# Antibody changes along a strand and helix of TcyC

The site on TcyC, the ATP-binding protein of a bacterial L-cystine importer, poses a mixed chemical problem. A strand offers backbone groups that need hydrogen-bond partners, while nonpolar and charged side chains sit close together on that strand and a neighboring helix. Nothing here is measured: all structures and effects on binding are computed.

Target sequence: MTVIENIMEGQVTVLKRSKEEAREKGLKLLQKVGLLEKKDQYPCELSGGQQQRVAIARAMAMEPEVLLFDEPTSALDPELAAEVLKVMKDLSKEGMTMVVVTHKMSFARDAAHKVVFMENGSIVEVGTPDQVFENTGNERLKKFLSIIDD

Starting antibody Fv: VH: QVHLVQSGAEVKEPGSSVTVSCKASGGSIKIKGISWVRQAPGQGLEWMGGIDLTTGTTTSAQRFQGRVTFTADESTTTVYMDLSSLRSDDTAVYYCARSVLYYRVSPGSPPGIMLASWGQGTLVTVSS VL: EIVMTQSPATLSLSSGERATLSCRASRSVGTLLAWYQQKPGQAPRLLIYDASTRETGFSARFAGSGSGTEFTLTISSLQSEDSAIYYCQQSYDLSALTFGQGTKVEIK

Here is the predicted structure of the unmutated complex.
């Protein structure tokens, strides 16, 4: 399937939209993620960062109430990661509910409304970015932040 | 928080029909879907189907196809479940629940549905 | 239809012990699995979705794991308020959501 067909699939099969409506919404989403010119290409022809932005557009086309990201930029070099994080930050500003698992502390600082710090599968600290990154009283978290500071 | 309030308990004769209502209120987020789940006395949970409030599309579980209908009244934010041709084994508590579509962003990932907010339940008893 | 099978049927443990509940799907459901807690006389309450994402308001003592056909709910230190029946639910097939038969957790 081409890029636009990938974004249309769930709209037609799950949401039961017409192909015309699904295409119109898909093109708007591709423009939002900066990939409109790639609509007729195949995903294998895209960079990893472009593939990730297509995946975001595909997910947004479903109009979900919650988006889940699991290390969305861990396999990307810094330039490609920055493009993906920009899209995610814009979604956050538009009010999309997102749950993000990440080691990118700058994203958590700048874009999150609530941060959950976990160690060994257990919650260590919960709060706003300011509470977790700047004003924590938790010694494990303080040590972690001093080592990882990006 | 979204609150779902259901209509009261009913006692019905075999062969008749029942309508259970589910009124949504509260919360800052518009409800986009409602599912119906029933639970016979001492038994587990059984999904019956639901309605997508943004499109009006309904889905019914195969075993209820032809007997169950889901409708909505947008002006009152109320959803209805109609179950016809009642039998004694339809005796159960009927729940409405907010269907929430979520999506893990990854190549080829399908969407999922979770049943977030639940109504208090409506006992429907079909007498023998 | 995708059959969800839970084990054990009943789990009786002392306060403070670790509870492990299993859920098996008859075919792969990816991570599209939720867990619900139901106390007597109450409606079910969403506990975990997408296999491991905890719903707001539940203690970190609850953890979900697994993918494909095998899933686990763990309660790291049982407390009296955790006595309930726990159900798993798949949504891989959006036209036929199915639940497991439940695992009753009780404190001895």
């Amino acid at each position: 399937m081409t890029v636009i067909e990938n974004i249309m699939e769930g709209q037609v099969t799950v949401l039961k939209r017409s192909k015309e409506e699904a295409r119109e919404k898909g093109l708007k989403l591709l423009q939002k993620v900066g990939l409109l010119e790639k609509k007729d290409q195949y995903p294998c022809e895209l960079s990893g960062g472009q593939q990730q932005r297509v995946a975001i557009a595909r997910a947004m086309a479903m109009e979900p109430e919650v988006l889940l990201f699991d290390e969305p930029t861990s396999a990307l070099d810094p330039e490609l990661a920055a493009e993906v994080l920009k899209v995610m930050k814009d979604l956050s500003k538009e009010g999309m509910t997102m749950v993000v698992v990440t080691h990118k502390m700058s994203f958590a600082r700048d874009a999150a409304h609530k941060v959950v710090f976990m160690e060994n599968g257990s919650i260590v600290e919960v709060g706003t970015p300011d509470q977790v990154f700047e004003n924590t009283g938790n010694e494990r978290l303080k040590k972690f932040l001093s080592i990882i500071d990006d | 928080q979204v609150h779902l309030v259901q209509s009261g308990a009913e006692v019905k004769e075999p062969g008749s029909s029942v309508t259970v209502s589910c009124k949504a209120s509260g919360g800052s987020i518009k409800i986009k879907g409602i599912s119906w789940v029933r639970q016979a006395p001492g038994q587990g949970l059984e999904w019956m189907g639901g309605i997508d409030l943004t499109t009006g599309t309904t889905t019914s579980a195969q075993r209820f196809q032809g007997r169950v209908t889901f409708t909505a009244d947008e002006s009152t934010t109320t959803v209805y479940m109609d179950l016809s041709s009642l039998r004694s084994d339809d005796t159960a508590v009927y729940y409405c629940a907010r269907s929430v579509l979520y999506y893990r962003v990854s190549p080829g990932s399908p969407p999922g549905i979770m049943l977030a907010s639940w109504g208090q339940g409506t006992l429907v008893t079909v007498s023998s | 239809e995708i059959v969800m099978t839970q084990s054990p049927a009943t789990l009786s443990l002392s306060s403070g012990e670790r509870a492990t509940l299993s859920c098996r799907a008859s075919r792969s459901v990816g991570t599209l699995l939720a867990w619900y807690q139901q106390k007597p006389g109450q409606a079910p309450r969403l506990l975990i979705y997408d296999a491991s994402t905890r719903e707001t308001g539940f203690s970190a003592r609850f953890a979900g794991s697994g993918s494909g056909t095998e899933f686990t709910l763990t309660i790291s230190s049982l407390q009296s308020e955790d006595s309930a029946i726990y159900y798993c639910q798949q949504s891989y097939d959006l036209s036929a959501l199915t639940f497991g038969q439940g695992t009753k957790v009780e404190i001895k």

Numbering is sequential along each chain, with no antibody scheme applied. Initially, heavy-chain residues 101–105 of CDR-H3 pair backbone to backbone with target Glu65, Val66 and Leu68. Each variant is made from the best design so far, called the parent sequence.

## Heavy-chain Val100→Leu + Leu101→Ile + Tyr103→Phe

Heavy-chain Val100 touches target Glu65, Leu101 rests on target Met62 and Pro64, and Tyr103 hydrogen-bonds to target Arg58. The changes seem to leave predicted affinity intact, and the parent sequence stays.

Heavy-chain Phe103 keeps its packing without the hydrogen bond, suggesting that the hydroxyl is dispensable. Target Glu65 gains a hydrogen bond from the heavy-chain Ile101 backbone but loses its salt bridge with heavy-chain Arg98.

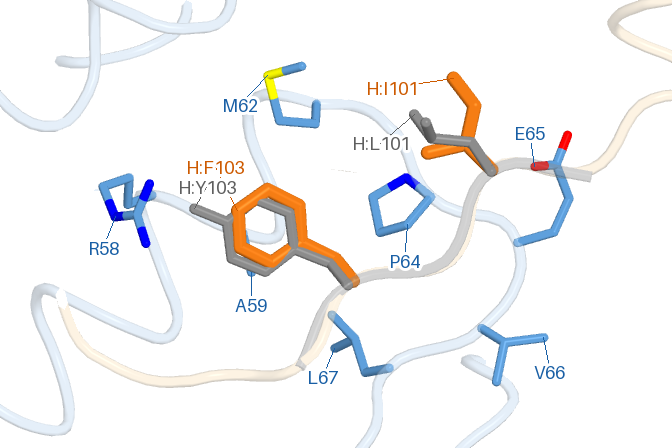
Heavy-chain Tyr103→Phe + Leu101→Ile near target Arg58, Met62 and Pro64, with old side chains gray, new ones orange and target residues blue. In every panel, a dashed line is a polar contact in that particular model; a bond that most other predictions lack is treated as absent in the text.

## Heavy-chain Leu101→Val + Ser109→Thr + light-chain Leu94→Ser

Heavy-chain Leu101 covers target Met62 and Pro64, the Ser109 backbone bonds to target Arg58, and light-chain Leu94 touches target Val14. Relative to the parent sequence, this variant is a poorer predicted binder.

Heavy-chain Val101 holds on only through its backbone, and the other two positions lose steady contact. Any of these losses could contribute.

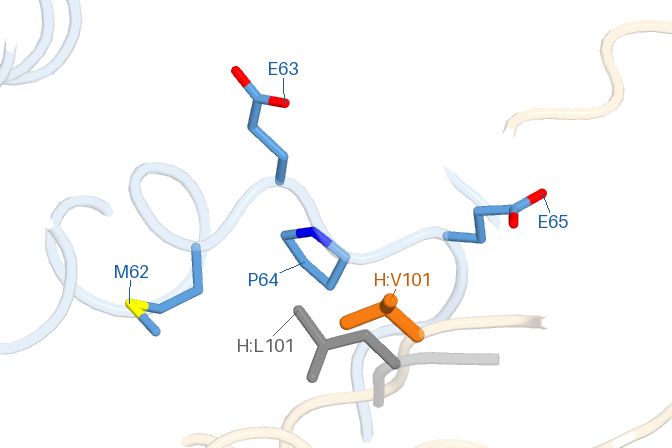
Heavy-chain Leu101→Val beside target Met62 through Glu65.

## Heavy-chain Leu101→Arg + Ile113→Leu + light-chain Ser95→Asp

Of these residues, only heavy-chain Leu101 has steady partners, target Met62 and Pro64. According to the prediction, the variant holds the target better, and it becomes the parent sequence.

Heavy-chain Arg101 trades that packing for a hydrogen bond to the target Met62 backbone. Arginine may suit the exposed carbonyls at this helix end, although the other two changes, still without steady contacts, could help indirectly.

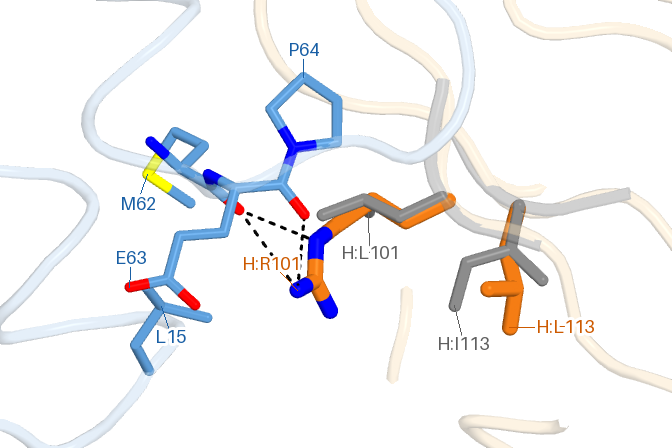
Heavy-chain Leu101→Arg + Ile113→Leu with target Leu15, Met62 and Glu63.

## Heavy-chain Arg101→Gly + Tyr103→Leu + Val105→Asn

Heavy-chain Arg101 and Tyr103 both engage target Met62, while Val105 nestles among target Ala55, Ile56, Leu67 and Phe69. The changes seem to diminish predicted affinity greatly.

No reliable binding arrangement emerges, so the new contacts are unknown. Glycine may loosen the paired strand, and asparagine would put a polar amide in a nonpolar pocket.

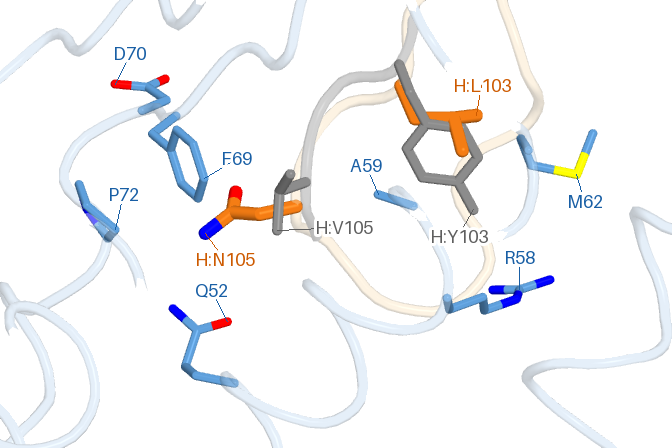
Heavy-chain Tyr103→Leu + Val105→Asn with target Ala59, Met62 and Phe69.

## Heavy-chain Gly108→Ala

Heavy-chain Gly108 only grazes target Arg58. Relative to the parent sequence, the change is predicted to make a poorer binder.

The alanine is equally peripheral. Heavy-chain Ser106 gains hydrogen bonds to target Asp70, while heavy-chain Arg101 loses its bond to target Met62, so a shift in the loop may be responsible.

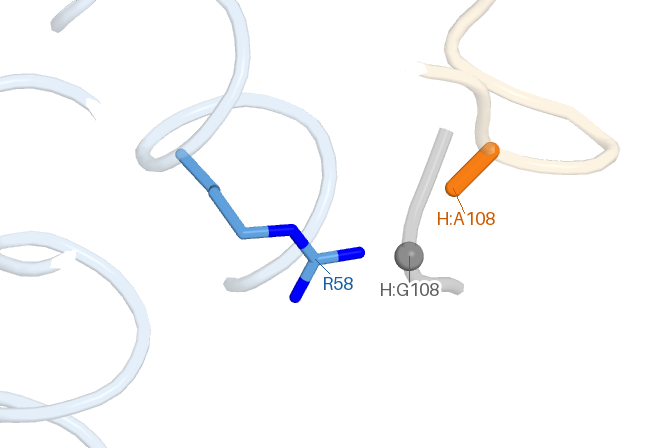
Heavy-chain Gly108→Ala near target Arg58, with the old binder overlaid on the new pose.

## Heavy-chain Tyr103→Lys + Arg104→Lys + light-chain Tyr49→Gln

Heavy-chain Tyr103 bonds to target Arg58 and covers target Ala59, Met62 and Pro64. Heavy-chain Arg104 and light-chain framework Tyr49 lie against target Leu68. According to the prediction, the variant is much worse at holding the target.

Both lysines retain the packing, but the Arg58 bond disappears and light-chain Gln49 scarcely reaches the target. A charge on the nonpolar patch and reduced cover of target Leu68 are plausible costs.

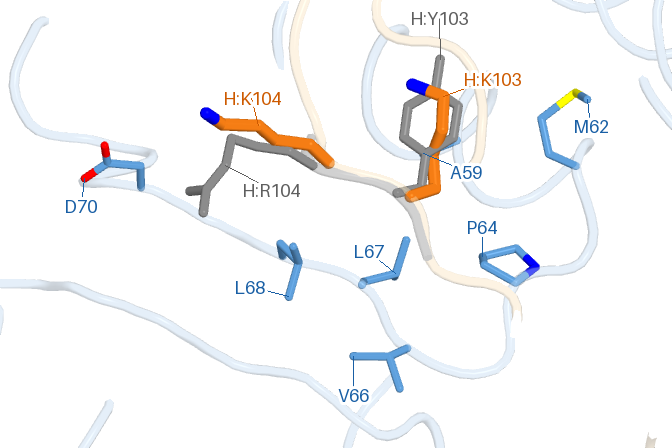
Heavy-chain Tyr103→Lys + Arg104→Lys with target Met62, Leu68 and Asp70.

## Heavy-chain Gly108→Trp + Ser109→Asn + light-chain Asp50→Glu

In the parent sequence, both heavy-chain residues brush target Arg58, and light-chain Asp50 touches target Leu68. Computed affinity appears to fall sharply.

Heavy-chain Trp108 leans on target Arg58, Asn109 loses contact, and light-chain Glu50 keeps its partner. These contacts hardly explain so large a drop; replacing glycine may strain the loop.

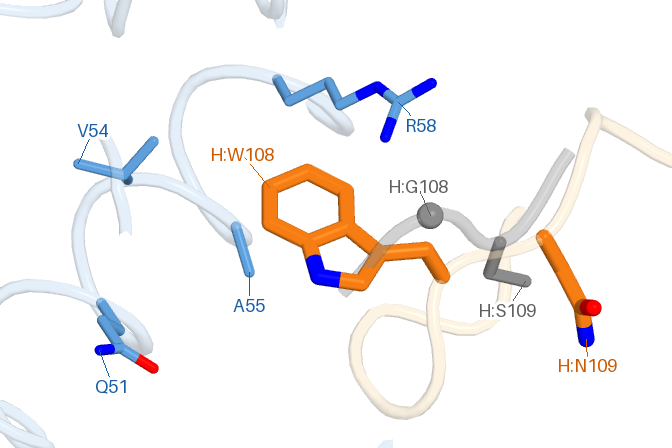
Heavy-chain Gly108→Trp + Ser109→Asn near target Val54, Ala55 and Arg58.

## Heavy-chain Tyr103→Val

This tyrosine spans target Ala59, Met62 and Pro64 and hydrogen-bonds to target Arg58. Relative to the parent sequence, valine makes a better predicted binder and is carried forward.

Heavy-chain Val103 gives up the side-chain hydrogen bond but keeps the packing and backbone pairing. Its β-branched side chain favors an extended strand, which probably suits this segment.

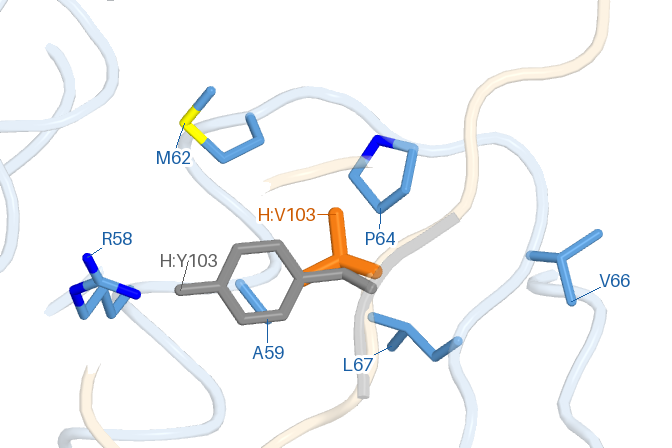
Heavy-chain Tyr103→Val with target Arg58, Ala59, Met62 and Pro64.

## Heavy-chain Ser99→Thr

Heavy-chain Ser99 has only glancing contact with target Glu65. According to the prediction, the variant holds the target no better or worse, so serine stays.

Threonine is just as marginal, and its extra methyl apparently adds little. A new contact between light-chain Ala60 and target Ser122 brings no evident benefit.

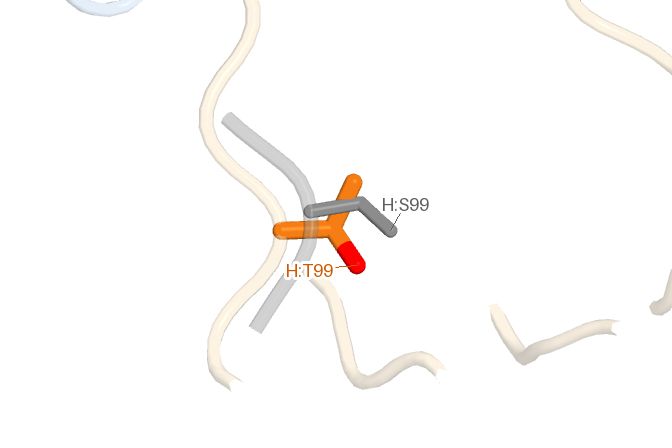
Heavy-chain Ser99→Thr, with no target residue near enough to draw.

## Heavy-chain Ser99→Thr + Pro110→Lys + light-chain Thr53→Tyr

Heavy-chain Ser99 skims target Glu65, Pro110 has no steady partner, and light-chain Thr53 in CDR-L2 just reaches target Leu68 and Val99. The changes seem to enhance predicted affinity, and all three enter the parent sequence.

Light-chain Tyr53 lies across target Leu68, Val99 and Val101, and heavy-chain Arg104 gains a salt bridge with target Asp70. The ring's nonpolar coverage is a likely contributor, though it is not isolated. Heavy-chain Thr99 remains marginal, and Lys110 makes no steady contact.

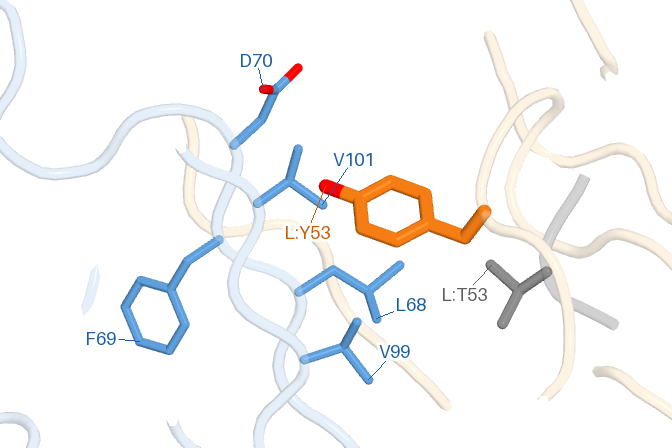
Light-chain Thr53→Tyr with target Leu68, Val99 and Val101.

## Heavy-chain Tyr102→Phe + Gly108→Pro + light-chain Thr56→Asp

Heavy-chain Tyr102 rests on target Val66 and Leu68, Gly108 grazes target Arg58, and light-chain Thr56 has no steady partner. Against the parent sequence, the variant is modelled as a poorer binder.

Heavy-chain Phe102 retains the packing, and light-chain Asp56 forms a salt bridge with target Lys114. Heavy-chain Pro108 takes over from Ser109 in bonding to target Arg58, and the bridge to target Asp70 breaks. Proline may reshape the loop unfavorably.

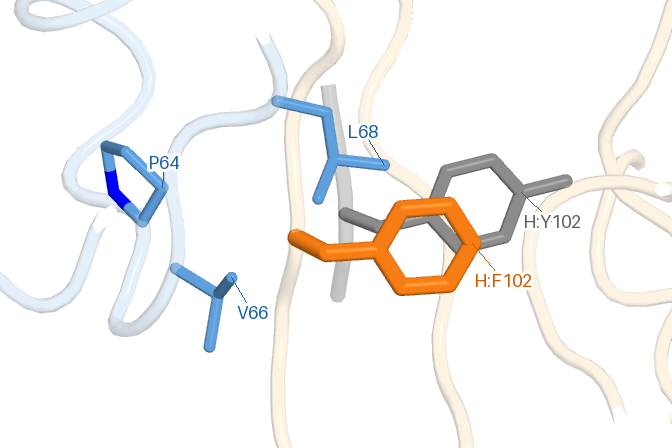
Heavy-chain Tyr102→Phe with target Pro64, Val66 and Leu68.

## Heavy-chain Val100→Asp + Arg104→Met + Val105→Ile

Heavy-chain Val100 touches target Glu65, Arg104 pairs with target Asp70, and Val105 occupies the nonpolar pocket. The prediction has this variant holding the target far less well.

Heavy-chain Asp100 puts negative charge beside target Glu65, which loses its bridge to heavy-chain Arg98, and methionine cannot preserve the other salt bridge. Electrostatics probably matter, though heavy-chain Ile105 also loses contact with target Leu67.

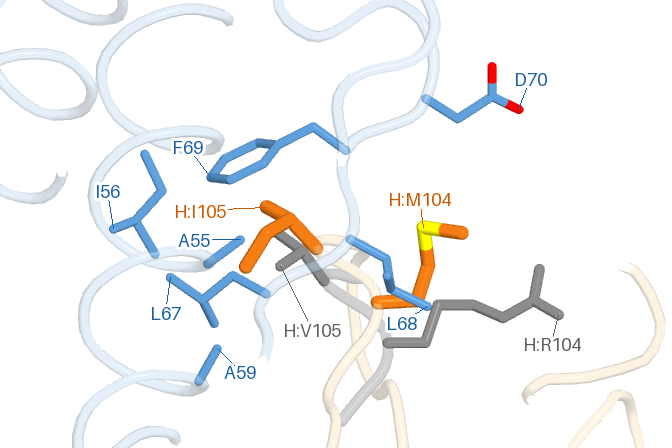
Heavy-chain Val105→Ile + Arg104→Met with target Ile56, Phe69 and Asp70.

## Heavy-chain Tyr102→Leu + Val105→Met + light-chain Leu94→Ile

Heavy-chain Tyr102 covers target Val66 and Leu68, Val105 sits in its pocket, and light-chain Leu94 now only brushes target Val14. The changes seem to weaken modelled affinity severely.

Contacts mostly persist, except that heavy-chain Met105 misses target Leu67. A poor pocket fit or the missing aromatic ring could be responsible, but the contacts do not settle which.

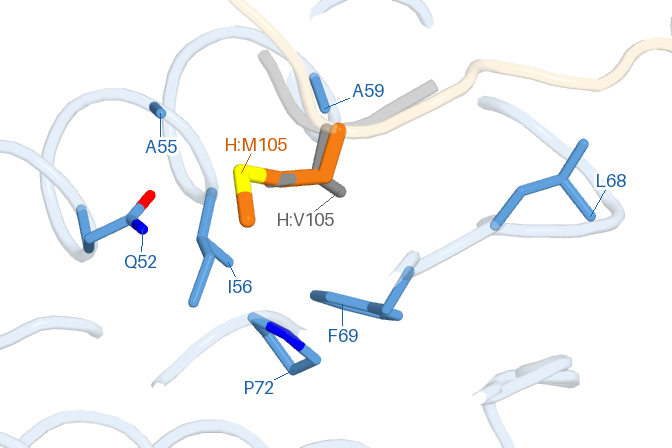
Heavy-chain Val105→Met among target Ala55, Ile56 and Phe69.

## Heavy-chain Val103→Ile

Heavy-chain Val103 meets target Ala59, Met62 and Pro64. Relative to the parent sequence, isoleucine gives an equivalent predicted binder, and valine is retained.

Isoleucine keeps the same partners, consistent with either β-branched residue fitting here. Elsewhere, heavy-chain Ser109 gains a hydrogen bond to target Arg58, while heavy-chain Pro111 leaves target Val14.

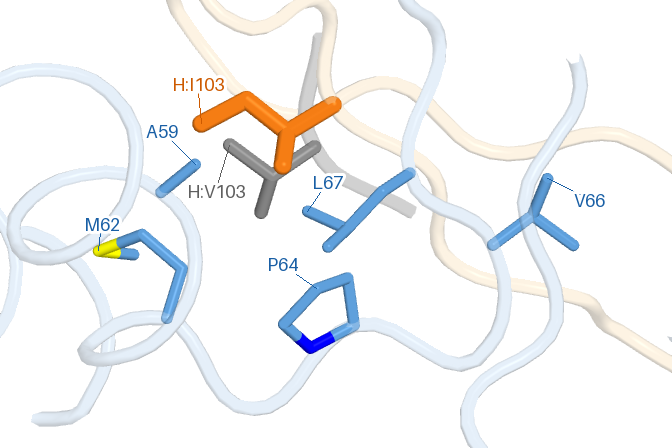
Heavy-chain Val103→Ile with target Ala59, Met62 and Pro64.

## Heavy-chain Arg104→Leu + Gly108→Leu + light-chain Asp50→Leu

Heavy-chain Arg104 bridges to target Asp70, Gly108 skims target Arg58, and light-chain Asp50 touches target Leu68. According to the prediction, the variant is worse at holding the target.

Heavy-chain Leu104 contacts target Leu68 and Phe69, and the Leu108 backbone bonds to target Arg58 in place of Ser109. This apparently cannot offset losing the salt bridge and the light-chain contact.

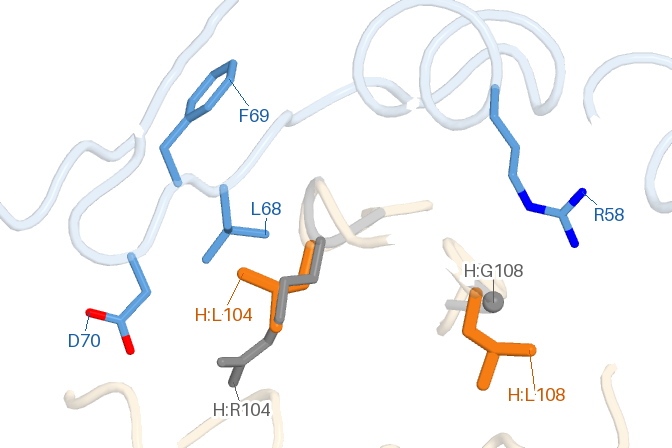
Heavy-chain Arg104→Leu + Gly108→Leu with target Arg58, Leu68 and Asp70.

## Heavy-chain Arg104→Tyr

This arginine lies along target Leu68 and pairs with target Asp70. The change seems to diminish predicted affinity.

Tyrosine touches both residues but forms no salt bridge, suggesting that packing alone cannot replace the charge.

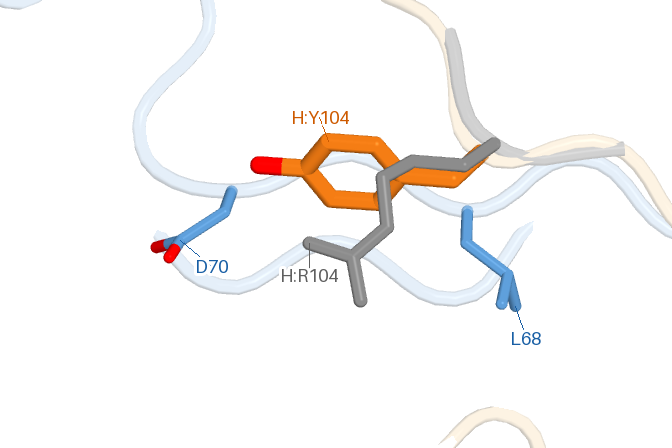
Heavy-chain Arg104→Tyr beside target Leu68 and Asp70.

## The resulting design

The best design carries heavy-chain Ser99→Thr + Leu101→Arg + Tyr103→Val + Pro110→Lys + Ile113→Leu and light-chain Thr53→Tyr + Ser95→Asp. It is predicted to bind far better than the starting antibody, with a confidently modelled interface.

Final sequence: VH: QVHLVQSGAEVKEPGSSVTVSCKASGGSIKIKGISWVRQAPGQGLEWMGGIDLTTGTTTSAQRFQGRVTFTADESTTTVYMDLSSLRSDDTAVYYCARTVRYVRVSPGSKPGLMLASWGQGTLVTVSS VL: EIVMTQSPATLSLSSGERATLSCRASRSVGTLLAWYQQKPGQAPRLLIYDASYRETGFSARFAGSGSGTEFTLTISSLQSEDSAIYYCQQSYDLDALTFGQGTKVEIK

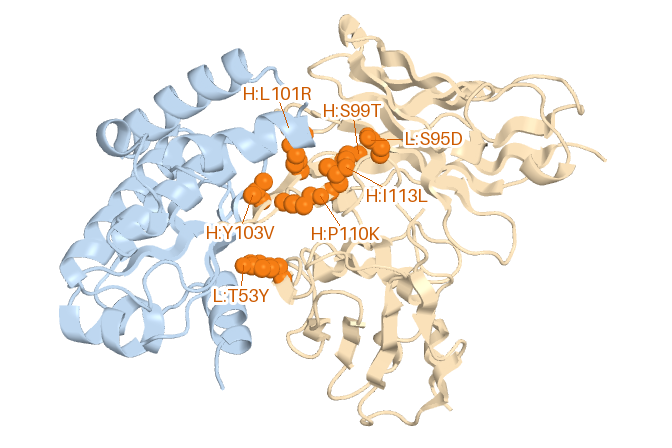
The final complex, with the target pale blue, the binder pale orange and changed side chains as orange spheres.

## What the predictions favor

The predictions favor a CDR-H3 that pairs its backbone with target Glu65, Val66 and Leu68. On the heavy chain, the clearest preferences are valine or isoleucine at 103 and arginine at 104, opposite target Asp70. Combined changes more tentatively support heavy-chain Arg101 at the helix end, an aromatic residue at 102 and compact Val105 in the pocket. They also support light-chain Tyr49 and Tyr53 around target Leu68.

Heavy-chain position 108 is best left as glycine, since every variant replacing it has weaker predicted binding. Other heavy-chain features to avoid, each seen only in combination, are an acid at 100, glycine at 101, lysine at 103, and polar or larger side chains at 105.